Biochemist: What surface does this minibinder cover on its target, an EAL domain-containing protein from an unclassified Aureimonas?

The target is: MQRLKRGRIRQIIAYHAYRTTYQPLLRLSDDRIEGRECLTRFELEPYRSPDQWFQDASEVGLGLDLEFETMAAGLKGLAVMPPCDYLALNISPEALRDPRLSALLARVDLRRIVLELTEHAPVSDYGPILRVLAPLRSRGLRVAVDDVGAGYANLRHILCLRPDMIKLDISLTRDIQHCPAQIALLAGLVPFGKAIGARIVAEGVETVPQLRQLRGLGVDVAQGYLLGRPI

The starting binder is: MDEETEELLKEILSGPLSGQTKLAVLVFRLGGAISEEKKREFLRGIKEKMKDPEFKRKAERLFERAAEMTDEEIIEELYRIL

Folding the sequences together gives this model.
């Protein structure tokens, strides 16, 4: 089990058995693309979701290797994107503290980078993360917190990290137009975000009624298949 | 955001999304209708009742209805349950 898992991760890295895609993020105030999220699609059998591949890598001690491999590939997209567009990259708390991060970002215009943090388990001490992020943010790097509103999300980390963007989990957008509780949550989250200097990003937007509801609630940015697939 | 509001929110928002945490976020919807001091009063009340299971149920019921309520109706209900 673990030996096969390790061999598959090594193959992904050695043979670049993945494809980098970019999904547009639409600013809802003027319907213009303001950035793109880097999403990795792994191309090794058997099919596993990207989250499963990263979890497998972590379990065999190659999690950071895979993460930095795919981030480096993702950064190549900056060369072909409009200069005003940002690139959003997913990053783990462990990768934030790894010395490879500074090398990776050494020649990158940090004003064009958004680091998206996902928390599947509580971070016990934000101090080390904040110490790494502060010098990067002073150079223009922005921070997003992902998966807000999922069953594991803890809104306290939003206050601790003070992100530039709060990304709503797809479960909040799926049937937003028919779900009074989700409407009520967003009606509070948008002005909450404004109070801490964060913009609200909705993901998983697939239909016009969803988009219409999100605009009415004052959501700042949206992404989803209605607005553009990862390419 | 002032220091007291931030400290109240850190305590209220420390757990998973619940009726109390959702209600604390909902208070921000009222920013145009209530003063900052009244907002702090509501947040203090929510903090004081974070461990109260009866309040948890009341908060969830209010939250589920809030999309159909005016700001004034929400304010009245907050006075009633806090």
């Amino acid at each position: 089990m673990q030996r096969l898992k390790r061999g598959r991760i090594r193959q992904i890295i050695a043979y670049h058995a993945y494809r980098t895609t970019y999904q547009p993020l639409l600013r809802l105030s003027d319907d213009r693309i303001e950035g793109r999220e880097c999403l990795t699609r792994f191309e090794l059998e058997p099919y596993r979701s990207p989250d499963q591949w990263f979890q497998d890598a972590s379990e065999v001690g190659l999690g950071l290797d895979l993460e930095f491999e795919t981030m480096a590939a993702g950064l190549k997209g900056l060369a072909v994107m409009p200069p005003c567009d940002y690139l959003a990259l997913n990053i783990s708390p462990e990768a934030l503290r790894d010395p490879r991060l500074s090398a990776l970002l050494a020649r990158v215009d940090l004003r064009r980078i958004v680091l998206e943090l996902t928390e599947h388990a509580p971070v016990s001490d934000y101090g080390p993360i904040l110490r790494v992020l502060a010098p990067l943010r002073s150079r223009g790097l922005r921070v997003a917190v992902d998966d807000v509103g999922a069953g594991y999300a803890n809104l306290r980390h939003i206050l601790c990290l003070r992100p530039d963007m709060i990304k709503l989990d797809i479960s909040l957008t799926r049937d937003i137009q028919h779900c009074p509780a989700q409407i009520a949550l967003l009606a509070g989250l948008v002005p909450f975000g404004k109070a801490i200097g964060a913009r609200i990003v909705a993901e998983g937007v697939e239909t016009v009624p969803q988009l219409r509801q999100l605009r009415g609630l004052g959501v700042d940015v949206a992404q989803g298949y209605l607005l553009g697939r990862p390419i | 955001m002032d220091e007291e509001t931030e400290e109240l929110l850190k305590e209220i928002l420390s757990g998973p999304l619940s009726g109390q945490t959702k209600l604390a976020v909902l208070v921000f919807r009222l920013g145009g209708a209530i003063s900052e001091e009244k907002k702090r009063e509501f947040l203090r009340g929510i903090k004081e009742k974070m461990k109260d299971p009866e309040f948890k149920r009341k908060a969830e019921r209010l939250f589920e209805r809030a999309a159909e309520m005016t700001d004034e109706e929400i304010i009245e209900e907050l006075y009633r349950i806090l």

Structural biologist: A mostly helical, largely hydrophobic patch, around target L155 and from P180 to I196. On binder helix 1, L13 meets target L155 and E6 forms a salt bridge with target R162. Binder helix 2 contributes V25, F28 and R29, and helix 4 adds F63 and A67. All structures and outcomes here are predictions, with no measured affinities behind them.

Biochemist: Each mutant is compared with the incumbent, the best binder so far. What do F28L and F63M do to the starting design?

Structural biologist: Predicted affinity falls sharply. Binder F28 spans target P191, F192 and A195, whereas leucine reaches only F192. Binder F63 rests on target A181, A184 and L185, while methionine finds no stable partner. Losing either ring could be responsible.

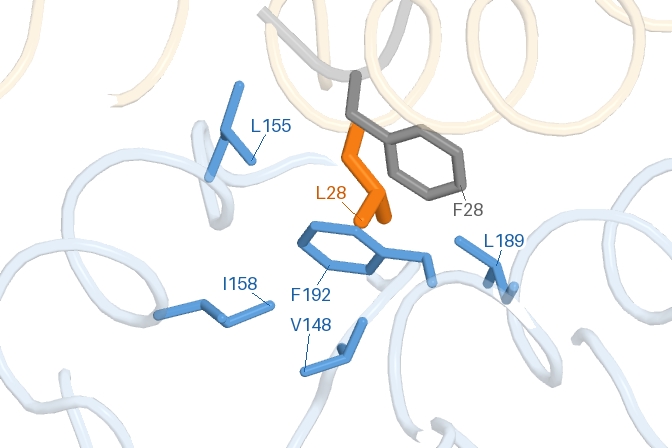
F28L near target L155, L189 and F192, with the old binder overlaid on the new pose, the old side chain gray, the new orange and the target blue. Throughout, dashed lines are the polar contacts of just the one model drawn; the description keeps to bonds found in a majority of the models.

Biochemist: How about K10R, G19P and R29F?

Structural biologist: They are expected to hurt badly, and the binder can no longer be placed reliably. Originally, binder K10 grazes target R156 and L159, and R29 lies against target A187. Binder G19 has no steady contact, but proline might distort its loop.

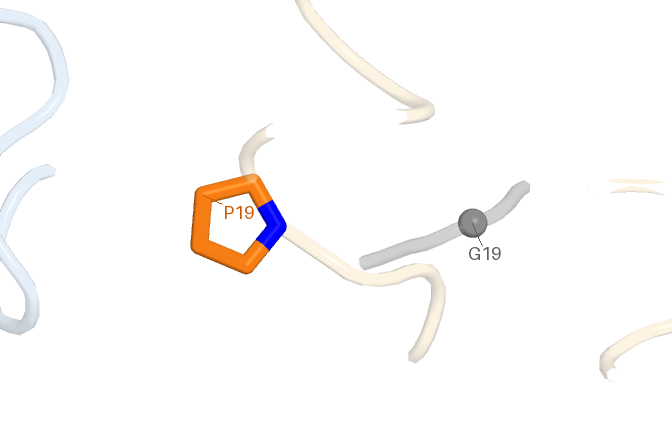
G19P, overlaid on the incumbent's pose.

Biochemist: And L13Y with L26Q?

Structural biologist: That pair is predicted to destabilize the complex greatly. Binder L13 sits on target L155, and L26, in helix 2, skims target A184 and G188. Polar groups may suit these greasy spots poorly, though the mutant has no dependable pose to inspect.

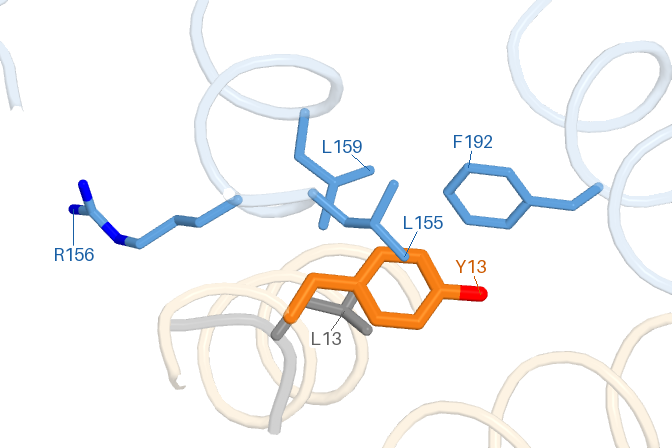
L13Y on the incumbent's pose, near target L155, R156, L159 and F192.

Biochemist: What happens with F28L, R29F and K49R?

Structural biologist: Predicted affinity drops steeply, and the binding geometry becomes uncertain. Binder K49, in helix 3, has no lasting target contact, so I suspect the helix 2 replacements, whose original side chains cover target A187, P191, F192 and A195.

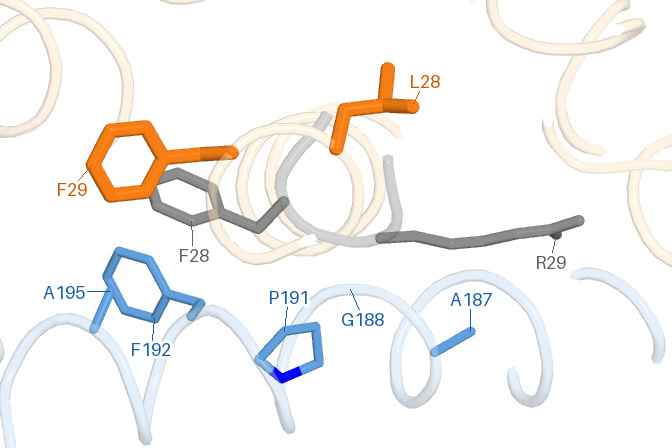
F28L and R29F on the incumbent's pose, beside target A187, P191, F192 and A195.

Biochemist: What about L13F and R29P?

Structural biologist: This mutant is expected to hurt severely, so the starting design remains the incumbent. No trustworthy pose shows what becomes of the contacts with target L155 and A187. Proline may disrupt helix 2, since it cannot donate a backbone hydrogen bond, but neither replacement is tested alone.

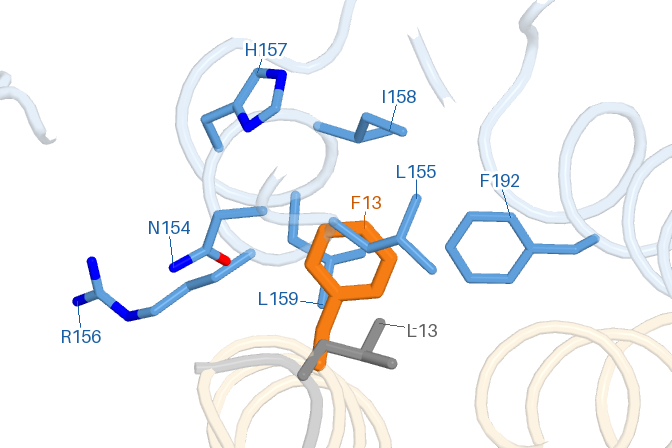
L13F on the incumbent's pose, among target L155, R156, L159 and F192.

Biochemist: And L13F paired with S14D?

Structural biologist: Predicted affinity rises, making this the incumbent. Where binder L13 meets just target L155, phenylalanine also reaches R156, L159 and F192. Binder position 14, in the following loop, only brushes target R156 as either serine or aspartate. The ring's broader coverage is a plausible cause, though a negative charge near arginine may contribute. This also points to proline as the previous mutant's problem.

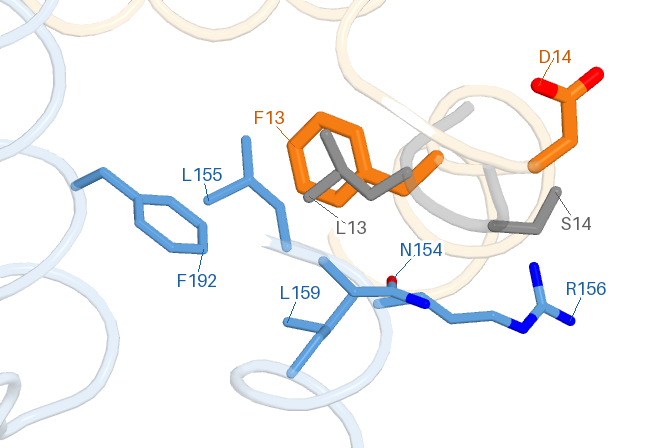
L13F and S14D with target N154, L155, R156, L159 and F192.

Biochemist: From there, what do K22F, V25L and F63Q do?

Structural biologist: They are predicted to stabilize the complex, and all carry forward. On binder helix 2, K22 has no steady partner, but phenylalanine lies on target A184 and L185. Binder L25 keeps valine's contacts with target G188 and L189 and extends to L155, L185 and F192, apparently filling the hydrophobic space better. Binder Q63 gives up target A184 and L185 but hydrogen-bonds to the backbone of A181. Binder F13 also gains a backbone hydrogen bond with target R156. The credit belongs to the set.

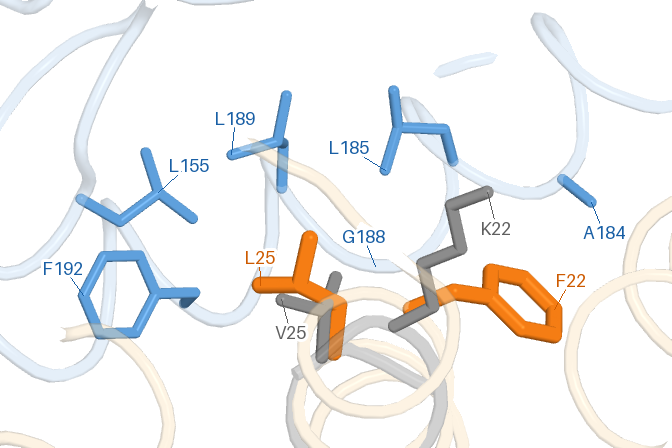
V25L and K22F against target L155, A184, L185, G188, L189 and F192.

Biochemist: How do L9V and L17F fare?

Structural biologist: They are expected to hurt. In binder helix 1, V9 settles on target L159, which leucine only grazes. In the loop, however, binder L17 contacts target G149 and L155 and makes a backbone hydrogen bond with A153; phenylalanine trades these for L185. Binder F13 also loses target L159, and L25 loses target L185, so the newcomers may displace useful neighbors.

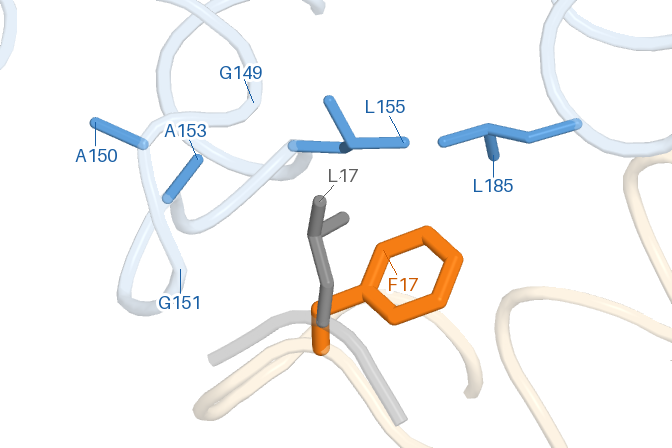
L17F near target G149, A153, L155 and L185.

Biochemist: What of D71K and I81L?

Structural biologist: Predicted affinity goes up, and this mutant becomes the incumbent. Both positions lie in binder helix 5, without steady target contact before or after. Elsewhere, binder L17 gains target L185 and A67 gains target A184, while binder T21 loses target L155. The contacts offer no direct explanation.

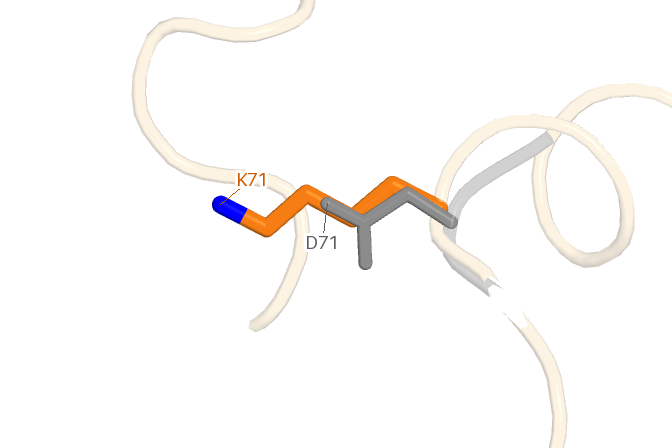
D71K, with no target residue close enough to draw.

Biochemist: Suppose the replacements are F22L and F28L?

Structural biologist: A large fall in predicted affinity follows. Binder F22 covers target A184 and L185, but leucine scarcely reaches L185. Binder L28 keeps target F192 and loses A195, and binder L25 slips off target L185. Hydrophobicity alone seems insufficient; the breadth of one or both rings probably matters.

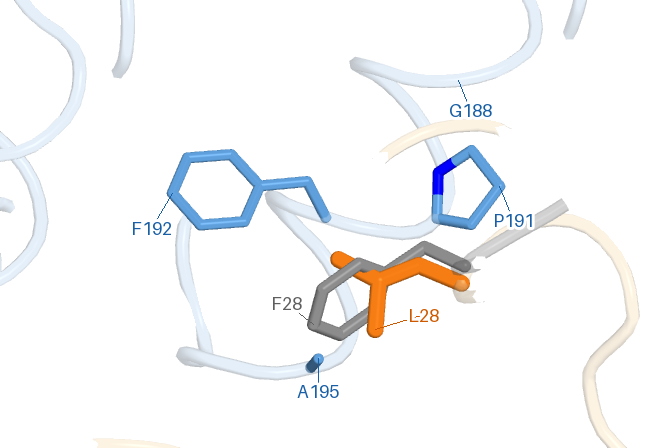
F28L beside target G188, P191, F192 and A195.

Biochemist: And L9R with A67L?

Structural biologist: They are predicted to destabilize the complex severely, leaving no credible pose. Binder A67 fits against target I183 and A184, where leucine may be too bulky. Binder L9 lies at the edge of target L159, an unpromising neighbor for a charge. Both explanations are tentative.

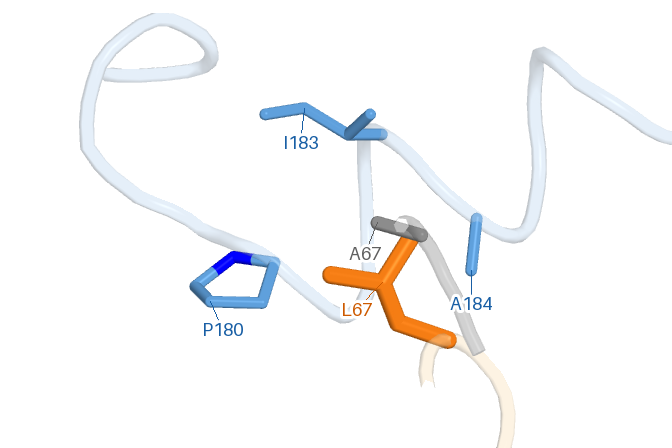
A67L with target P180, I183 and A184.

Biochemist: What if D14S and L25V restore those starting residues?

Structural biologist: Predicted affinity falls. In the incumbent, binder D14 hydrogen-bonds to target N154 and leans on R156; serine keeps only a glancing contact with R156. Valine retreats from target L155, L185 and F192, retaining G188 and L189. Binder L17 also loses target G149 and L155. That supports D14 and L25 as a pair, without separating their contributions.

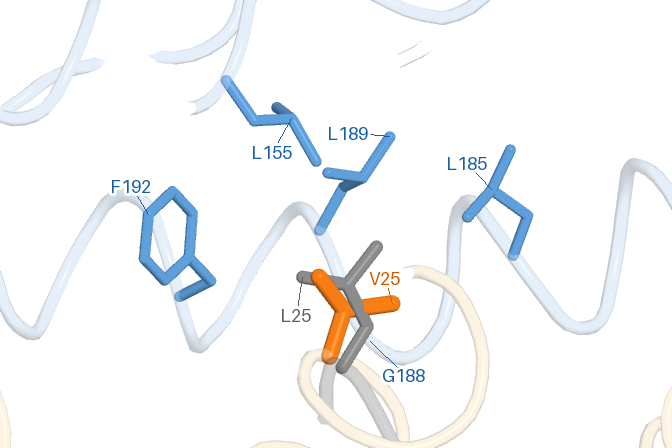
L25V among target L155, L185, G188, L189 and F192.

Biochemist: What comes of D14W and L17H?

Structural biologist: They are expected to hurt a great deal. Tryptophan still touches target R156 but forfeits the hydrogen bond to N154. Histidine abandons leucine's contacts with target G149, L155 and L185 and merely skims Y152. Binder F22 and L25 both lose target L185, suggesting that changes in this loop can unsettle helix 2.

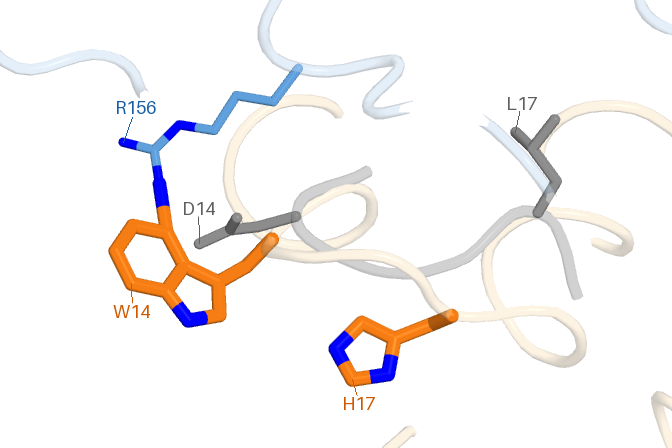
L17H and D14W with target R156, the old binder overlaid on the new pose.

Biochemist: How about F22Y, F28M and R29H?

Structural biologist: Predicted affinity is far lower. Binder Y22 retains target L185 but loses A184, and M28 holds neither F192 nor A195 on the target. Binder H29 exchanges arginine's packing on target A187 for a hydrogen bond to its backbone, which apparently cannot offset the lost nonpolar contact.

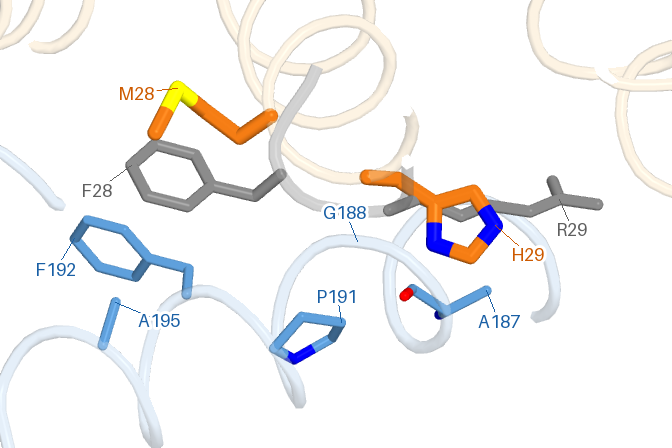
F28M and R29H near target A187, P191, F192 and A195.

Biochemist: And F28P with Q63D?

Structural biologist: Strong destabilization is predicted, with no reliable placement of the binder. Proline removes the ring covering target F192 and A195 and may bend helix 2. Aspartate, shorter than glutamine, has no side-chain donor for the hydrogen bond to target A181.

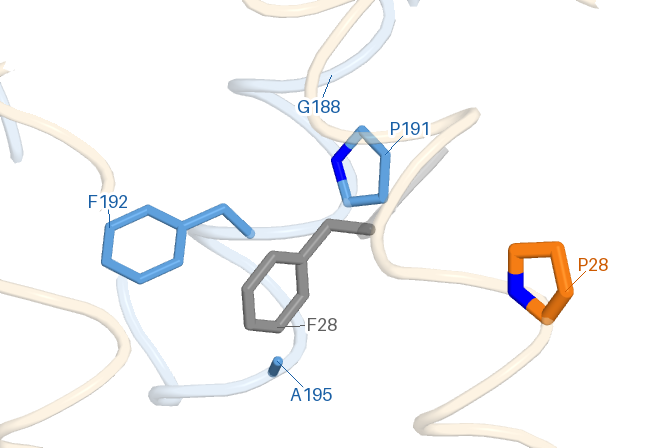
F28P on the incumbent's pose, beside target G188, P191, F192 and A195.

Biochemist: What do K10F and Q63F do?

Structural biologist: They are expected to hurt. Binder K10, in helix 1, lies along target L159 and C160; phenylalanine keeps L159 and swaps C160 for packing and a backbone hydrogen bond with R156. Binder F63 regains target A184 and L185 but loses the bond to A181. Meanwhile, binder F13 loses its backbone bond to target R156, and binder D14 loses its packing there. The new contacts may cost more than they supply.

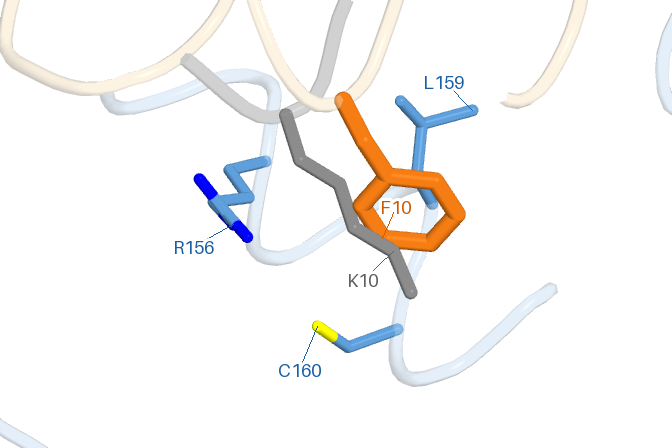
K10F with target R156, L159 and C160.

Biochemist: Which design is best overall?

Structural biologist: The incumbent carrying L13F, S14D, K22F, V25L, F63Q, D71K and I81L. Its predicted affinity is far above that of the starting design, and its interface is modelled with confidence.

Its sequence is: MDEETEELLKEIFDGPLSGQTFLALLVFRLGGAISEEKKREFLRGIKEKMKDPEFKRKAERLQERAAEMTKEEIIEELYRLL

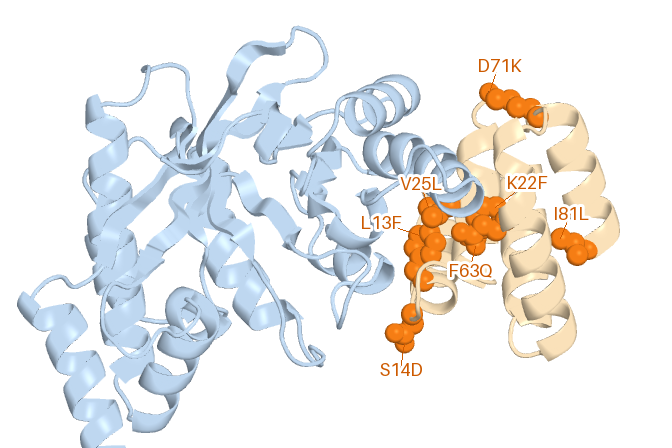
The whole final complex, with the target pale blue, the binder pale orange and side chains that differ from the start as orange spheres.

Biochemist: So what does this target want from a binder?

Structural biologist: The predictions favor broad hydrophobic coverage of target L155, L185 and F192 and their neighbors. The binder supplies it with phenylalanines at 13, 22 and 28 and leucines at 17 and 25. Every mutant that replaces binder F28 fares far worse, although each carries other replacements too.

Around that core, they favor well-placed polar groups: binder E6 pairing with target R162, binder D14 bonding to target N154, and binder Q63 bonding to the backbone of target A181. The long side chains of binder K10 and R29 line the edges, and the small binder A67 fits against target I183 and A184.

They disfavor proline in helix 2, smaller or more flexible substitutes for the core side chains, polar groups on the hydrophobic face, and extra bulk at binder 17 or 67. Since the replacements always come in groups, these preferences are inferences, and each new contact needs weighing against what its neighbors lose.